Student: A phenylalanine sits in a loop beside the helices of this site, on a Streptomyces anti-sigma factor antagonist. The binder is an antibody Fv.

The target sequence is: MTPIHDADRPARRLRAEQRTAAGIRVVSLHGEIDHNAKDLLRKALGPYDARPAHIVADLGGVTFLDSSGISVFIAAHQQIADAGGWLRIAAPQEAVREVLRLVTVDSVIACYPTLEQALSG

The starting design is: VH: QVQLQESGPGLVKPSETLSVTCTVSGGSEDDFIIYWGWIRQPPGKGLEWIGSILNGVLKAYNPSLKSRVTISVDTSKNQFSLKLSSVTAADTAVYYCARIDFGVFLKRGRVHAFLFAHWGQGTLVTVSS VL: DIQMTQSPSTLSASVGDSVTITCRASQSISNYLAWYQQKPGKAPKLLIYKENYLHSGVPSRFSGSGSGTEFTLTISSLQPDDFATYYCQQLNDRFWTFGQGTKLEIK

Structure prediction before any mutation:
Amino acid sequence: MTPIHDADRPARRLRAEQRTAAGIRVVSLHGEIDHNAKDLLRKALGPYDARPAHIVADLGGVTFLDSSGISVFIAAHQQIADAGGWLRIAAPQEAVREVLRLVTVDSVIACYPTLEQALSG
Amino acid sequence: QVQLQESGPGLVKPSETLSVTCTVSGGSEDDFIIYWGWIRQPPGKGLEWIGSILNGVLKAYNPSLKSRVTISVDTSKNQFSLKLSSVTAADTAVYYCARIDFGVFLKRGRVHAFLFAHWGQGTLVTVSS
Amino acid sequence: DIQMTQSPSTLSASVGDSVTITCRASQSISNYLAWYQQKPGKAPKLLIYKENYLHSGVPSRFSGSGSGTEFTLTISSLQPDDFATYYCQQLNDRFWTFGQGTKLEIK
Repeated sequence: MTPIHDADRPARRLRAEQRTAAGIRVVSLHGEIDHNAKDLLRKALGPYDARPAHIVADLGGVTFLDSSGISVFIAAHQQIADAGGWLRIAAPQEAVREVLRLVTVDSVIACYPTLEQALSG
Repeated sequence: QVQLQESGPGLVKPSETLSVTCTVSGGSEDDFIIYWGWIRQPPGKGLEWIGSILNGVLKAYNPSLKSRVTISVDTSKNQFSLKLSSVTAADTAVYYCARIDFGVFLKRGRVHAFLFAHWGQGTLVTVSS
Repeated sequence: DIQMTQSPSTLSASVGDSVTITCRASQSISNYLAWYQQKPGKAPKLLIYKENYLHSGVPSRFSGSGSGTEFTLTISSLQPDDFATYYCQQLNDRFWTFGQGTKLEIK
């Protein structure tokens, strides 16, 4: 039985966790990426300092992605690439994958069906 | 609160370049770098999507117009622009700019849907010798 | 290219009638279909998105149905304000196309 407080904690609020696997920073995202999530998402994908970063954004837990989130991913991709690194997207759920295709993000940022594929690139 | 207003030349000679600008006002600053589209409507005829631009970078163009169309954004002026080269009388139309939304909030959750929900009033451009 | 065909091209009706406008896609567009209303000299207004969701502020007498390749817009209990031209639009690929329009005229 979950308390009312736990039921009120929206699975929708974006959470980010990260780990490193073989020099690649894996940012695991859960919840909804909307206007309110922009600062957290930007922080999770950064920093974009002088050291090249290899980042996989794991969207396996992402249930919603709007234009605000797309803008953060595009900006992060550009800044990471400018520093000599790369950003990849992994495991988007069906609805999010369709959004990424329709707005052509997958022509700019490499998108992979699974985290394992994104890591082996 | 987002408001869109087209401005254009009114009259363009054949073989020249048609240029229309959309000025965006109201809304938050984030609204100016989202998803913008151009649609046209010849007098007495239907709507034709011309192209779109997302985040100033990701462009898509109607294949029948692609060789003649350029869409660009000027964030310093809160404007986005359409250029259509080598015009003929067939390019006479009302030109609309629109904001494209996707990701819609519902009472019980959210849905991914693309919406042309915010349109300018349109500007007529006539191509005539 | 996904082609969108509306029928009828022109429809005459009286205030209080119920009418149905049909839109057919040349291939499946799932439920990525929108409906617009346009009055002379004005920009189109979004009525319905994703086949059957009413846009904010649209009266409940407007409804959409269908899926795949065949879609309908129904307007129940027509009001004087409803006499306009209606367009469908597919949004299932990045080359978004409109139907040719259906003009709803007062009888």

How should I read the comparisons?

Tutor: Every structure is computed, and every effect reflects how a model rates the predicted interface, not a measurement. HC and LC mark the binder's heavy and light chains, each numbered sequentially. Residues without a chain label, like that phenylalanine, F64, are the target's. Each candidate is built on the best design so far and compared with it.

Student: Give me a call on HC Y35L + LC L91G: keep, cut, or indifferent?

Tutor: Cut; predicted binding worsens. HC Y35, in CDR-H1, rests against V103, which the shorter leucine only grazes. LC position 91 just brushes L102 either way. Lost hydrophobic packing is a plausible cause, though glycine could also loosen CDR-L3.

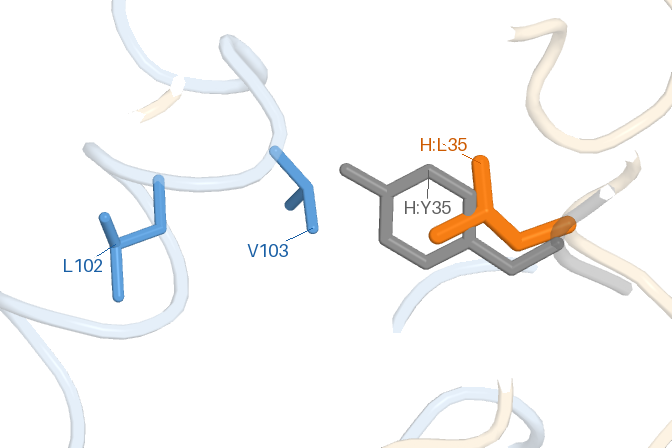
HC Y35L near L102 and V103, with the old side chain gray, the new one orange and target residues blue. These views use one predicted model apiece and draw its polar contacts as dashes; the text counts only contacts that most of the models share.

Student: Does binding get worse or better with HC F102L + HC R110A?

Tutor: Much worse, the model predicts. Both sit in CDR-H3. The ring of HC F102 spans D66, S67, I70, V99 and V103, while leucine makes only glancing contact. Alanine gives up HC R110's salt bridges to E32 and D34 and its packing on F64. The binder shifts, and either loss could be responsible.

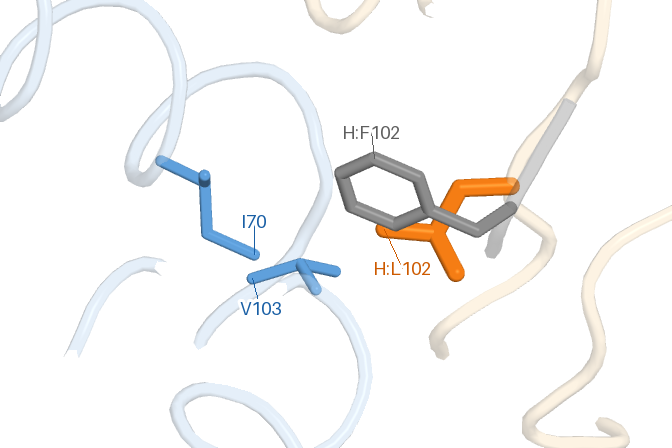
HC F102L near I70 and V103, with the old binder laid onto the new pose.

Student: Does HC I34V + HC G103V impair binding?

Tutor: No; predicted binding is about the same. HC I34 only skims S67, HC G103 skims F64 and D66, and neither valine holds a steady contact. The pose moves, trading some packing on I70 and V103 for contacts with F64 and R101, which may roughly cancel. We stay with the starting design.

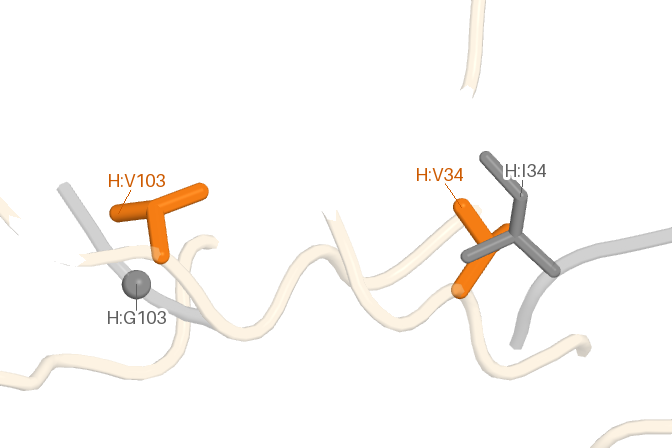
HC G103V and HC I34V, with the old binder laid onto the new pose and no target residue close enough to draw.

Student: Evaluate HC F105R + LC N92D: better binder, worse, or equivalent?

Tutor: A worse binder, by prediction. Like the phenylalanine it replaces, HC R105 lies against F64. It also pairs with E32, but comes near the positive R12, and in the shifted pose HC R110 loses both salt bridges. The two arginines may be competing for one acidic patch. LC D92 also loses the asparagine's faint contact with R101 and L102.

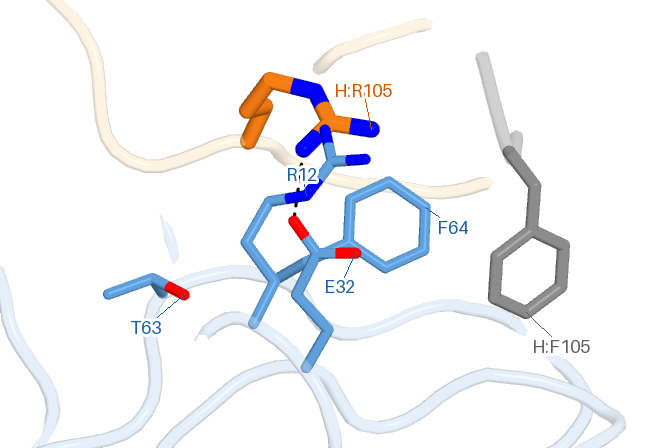
HC F105R among R12, E32, T63 and F64, with the old binder laid onto the new pose.

Student: With HC I33L + HC H112Y, does the binder become less sticky toward the target?

Tutor: No, it is predicted to become stickier, and this is now the best design so far. HC I33 hardly reaches S71, whereas leucine settles against S67, I70, S71 and V103. Branching farther from the backbone may let it fit between the helices. HC Y112 keeps histidine's hydrogen bond to the L65 backbone and its contact with V99, though it packs on fewer residues. As the pose adjusts, HC Y35 hydrogen-bonds to the V103 backbone and HC V104 meets F64 and D66. The credit belongs to the pair.

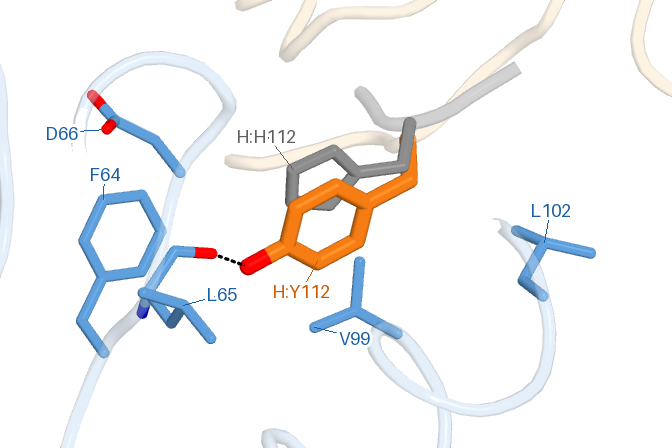
HC H112Y beside F64, L65, D66, V99 and L102, with the old binder laid onto the new pose.

Student: Keep, cut, or indifferent on HC F102I + HC Y112N?

Tutor: Cut; modelled binding weakens. HC F102 now covers V99 and V103, while isoleucine touches S67 and V99. HC N112 packs against F64 and V99 but lacks the hydrogen bond to L65, perhaps because it is too short. The binder moves, and HC L33 slips off I70 and S71.

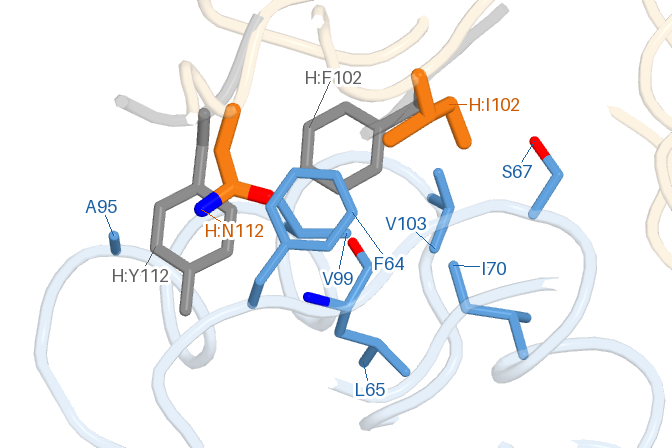
HC F102I and HC Y112N near F64, L65, S67, I70, A95, V99 and V103, with the old binder laid onto the new pose.

Student: Is binding worse or better with HC L33Q + LC N92D?

Tutor: Far worse, according to the prediction. Glutamine only brushes S67 and S71, leaving I70 and V103, which probably suit a nonpolar partner. In the best design so far, LC N92 makes two hydrogen bonds with R101. Aspartate retains only the backbone one and puts a negative charge near E98, which may add repulsion.

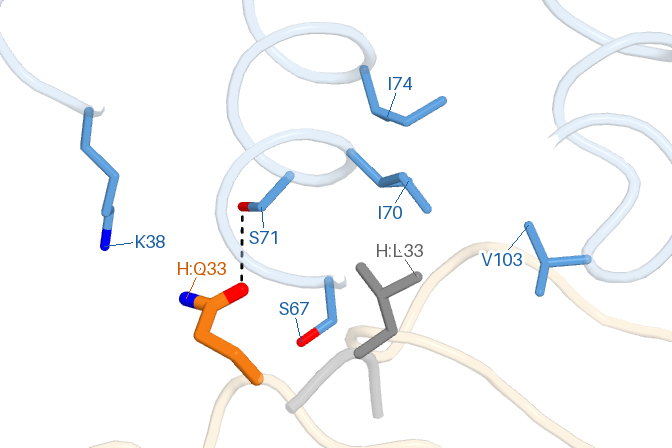
HC L33Q with K38, S67, I70, S71, I74 and V103.

Student: Would HC L33I + HC R110A impair binding?

Tutor: Yes, predicted binding is badly impaired. Isoleucine touches S67 and S71 but misses I70 and V103, suggesting that shape matters even between isomers. HC A110 just grazes A95, giving up the E32 salt bridge and F64 packing. It also removes a positive charge near R12, but any relief fails to rescue the pair.

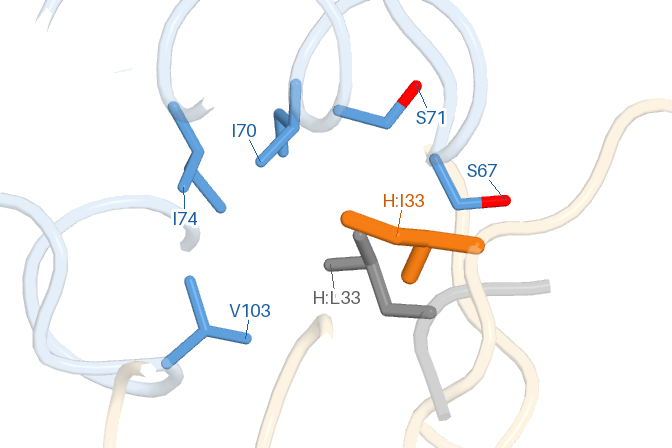
HC L33I with S67, I70, S71, I74 and V103.

Student: How does HC Y35S + HC Y112D rate: better, worse, or equivalent?

Tutor: A far worse binder in the model, which cannot place it on the target with confidence, so there are no new contacts to read. The two tyrosines hydrogen-bond to the backbone at V103 and L65, respectively. Serine and aspartate may be too short to do the same, and a charge would suit the neighborhood of V99 poorly.

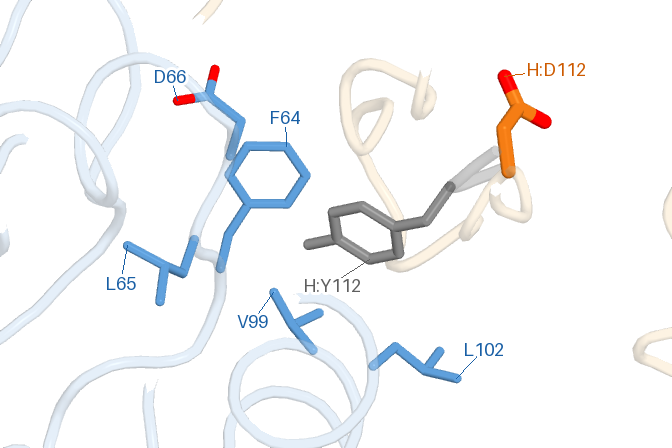
HC Y112D with F64, L65, D66, V99 and L102.

Student: Does HC D31Y + HC L33V make the binder less sticky?

Tutor: Yes, it is expected to be less sticky. HC D31 hydrogen-bonds to H35, while tyrosine finds no steady partner. HC V33 touches S67 and S71 and gains a backbone hydrogen bond to S67, but falls short of I70 and V103. Like isoleucine, it branches close to the backbone, which may limit its fit.

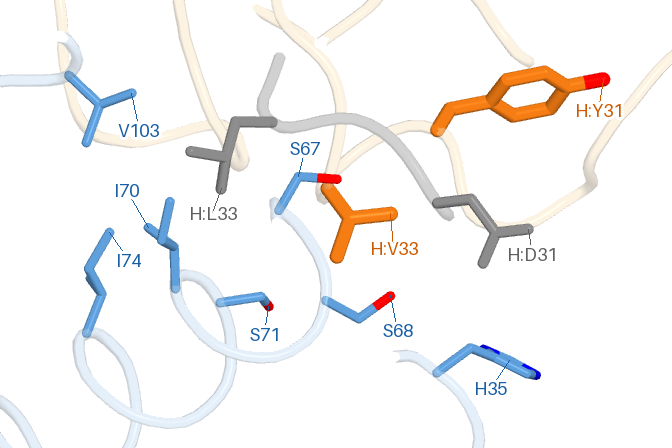
HC L33V and HC D31Y with H35, S67, S68, I70, S71, I74 and V103.

Student: What is your call on HC D30L + LC L91P?

Tutor: Cut; predicted binding falls sharply, and no reliable pose emerges. Leucine cannot form HC D30's salt bridge with K38. LC L91 has only marginal contact with L102, but proline restricts the backbone and could distort CDR-L3. Without a pose, the cause stays open.

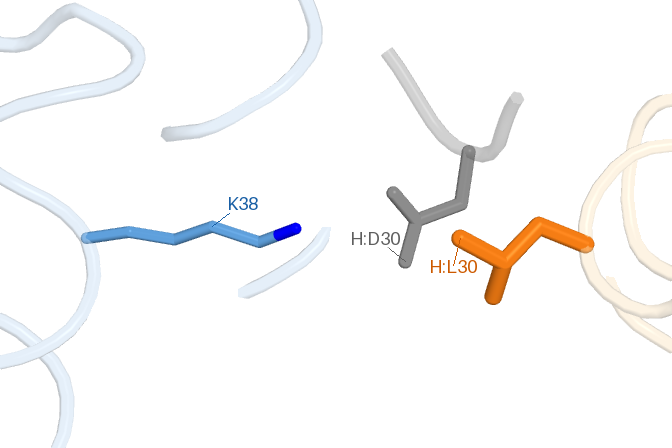
HC D30L near K38, with the variant laid onto the earlier design's pose.

Student: Which way does binding go with HC R110G + LC N92Y?

Tutor: Worse, most likely, going by the model. HC G110 has no side chain to pair with E32 or lie against F64, and only skims A95. LC Y92 trades both hydrogen bonds to R101 for a light touch on L102. The pose shifts, plausibly because both chains lose polar anchors.

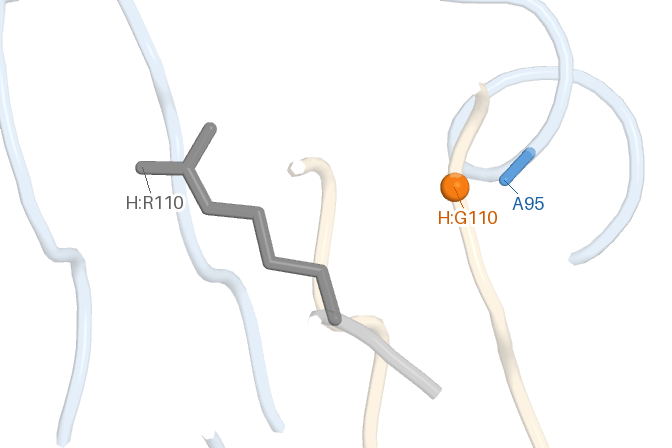
HC R110G near A95, with the old binder laid onto the new pose.

Student: Is binding impaired by HC R110A + LC R94K?

Tutor: Yes, severely, in the prediction. HC A110 loses E32 and F64. LC K94 preserves the charge but not arginine's packing on T104, perhaps for want of the flat guanidinium group. Every candidate lacking HC R110 so far fares worse, which suggests it matters, although each carries a second substitution.

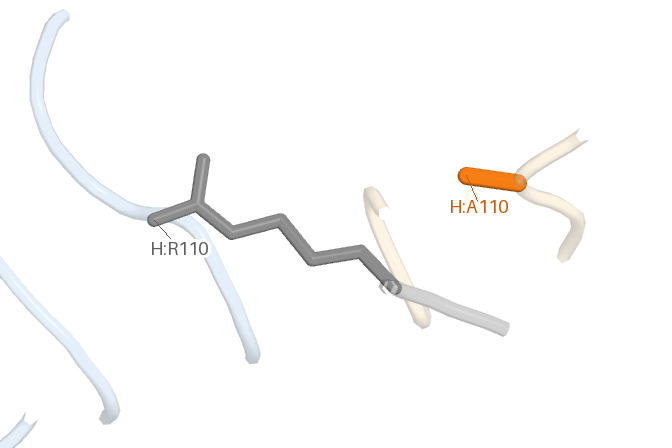
HC R110A, with the old binder laid onto the new pose and no target residue close enough to draw.

Student: Evaluate HC D30E + HC G103T for me.

Tutor: A much worse binder, as modelled. HC E30 keeps the charge yet loses the salt bridge to K38. Where HC G103 only skims S67, threonine presses on F64 and D66, and HC V104 loses those same partners as the pose moves. Threonine may be displacing its neighbor, but valine at HC 103 is tolerated in an earlier candidate, so I can't conclude that glycine is required.

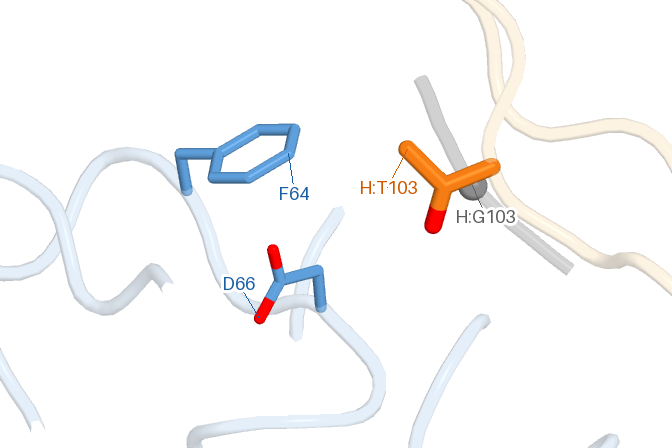
HC G103T against F64 and D66, with the old binder laid onto the new pose.

Student: Is the binder less sticky with HC D30S + HC N55Y?

Tutor: No, the model makes it stickier, and it becomes the best design so far. In CDR-H2, HC N55 by now scarcely touches S71, whereas tyrosine lies against S71 and I74, though HC L54 leaves I74. A broad ring plausibly suits this helix face. HC S30 has no steady contact, so the K38 salt bridge is dispensable here, and its loss alone probably doesn't explain the other HC 30 results. The two substitutions are not tested separately.

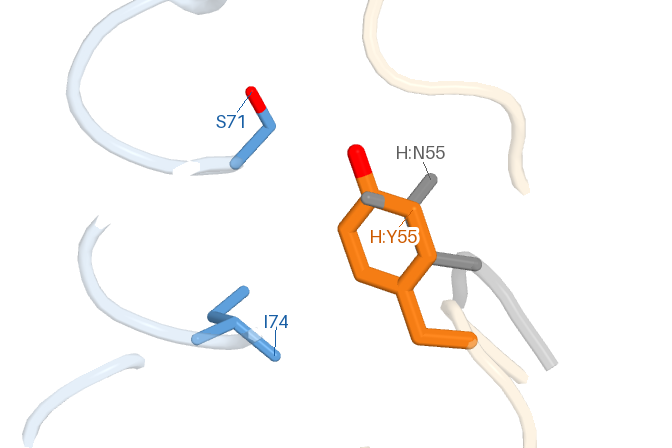
HC N55Y against S71 and I74.

Student: Give me a call on HC F102L + HC K107R.

Tutor: Cut; computed binding worsens. HC F102 rests on V99, L102 and V103, while leucine only grazes the two valines. HC position 107 has no steady contact as lysine or arginine, so the missing ring is the likelier cause. Farther off, HC D31 lets go of H35.

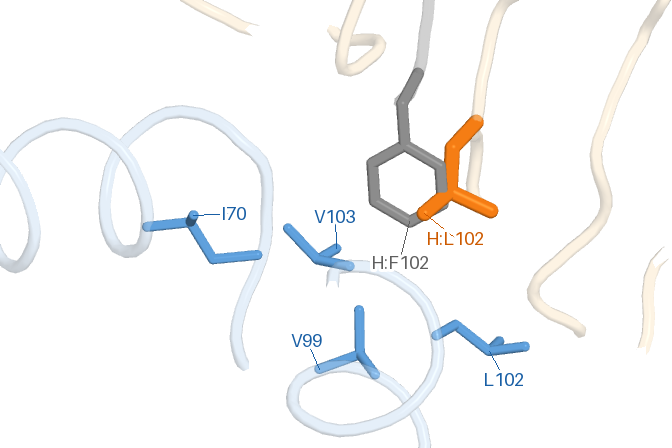
HC F102L with I70, V99, L102 and V103.

Student: Does binding get worse or better with HC Y35V + HC F114L?

Tutor: Far worse, the model expects. HC V35 lacks the hydroxyl that bonds to the V103 backbone and makes no steady contact. HC L114 barely reaches L102, which phenylalanine packs against, and HC D31 again loses H35. Both smaller side chains seem to leave this helix poorly covered.

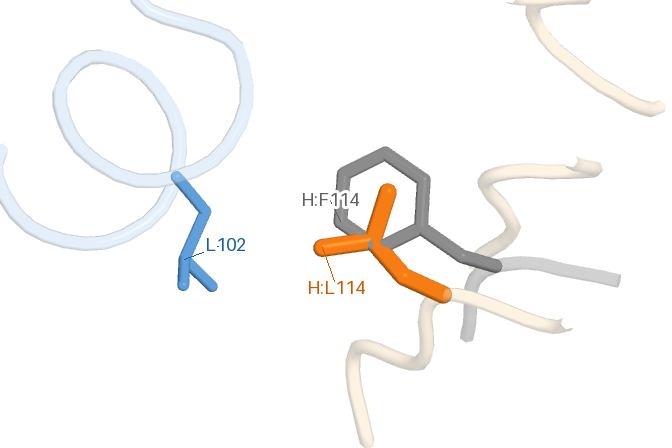
HC F114L beside L102.

Student: Which design comes out best overall?

Tutor: The one carrying HC D30S + HC I33L + HC N55Y + HC H112Y. Its predicted binding is far better than the starting design's, and its interface is modelled with confidence.

Its sequence is: VH: QVQLQESGPGLVKPSETLSVTCTVSGGSESDFLIYWGWIRQPPGKGLEWIGSILYGVLKAYNPSLKSRVTISVDTSKNQFSLKLSSVTAADTAVYYCARIDFGVFLKRGRVYAFLFAHWGQGTLVTVSS VL: DIQMTQSPSTLSASVGDSVTITCRASQSISNYLAWYQQKPGKAPKLLIYKENYLHSGVPSRFSGSGSGTEFTLTISSLQPDDFATYYCQQLNDRFWTFGQGTKLEIK

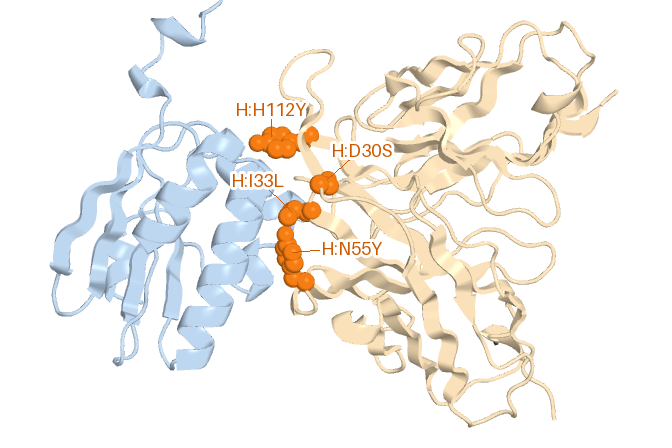
The whole final complex, with the target pale blue, the binder pale orange and side chains that differ from the start as orange spheres.

Student: So what does this target want from a binder?

Tutor: The predictions favor close hydrophobic cover on its helices: leucine at HC 33 reaching I70 and V103, tyrosine at HC 55 on S71 and I74, and phenylalanines at HC 102 and HC 114 over the V99, L102 and V103 patch. They favor tyrosines at HC 35 and HC 112, which hydrogen-bond to the target's backbone. Around that core, HC R110 pairs with E32 and lies on F64, HC D31 bonds to H35, LC N92 bonds to R101, and LC R94 rests on T104.

They disfavor shrinking those aromatics, putting glutamine or a beta-branched residue at HC 33, removing HC R110, crowding a second arginine near R12, or placing an acid near E98. Since the substitutions all come in pairs, each single-position preference remains an inference.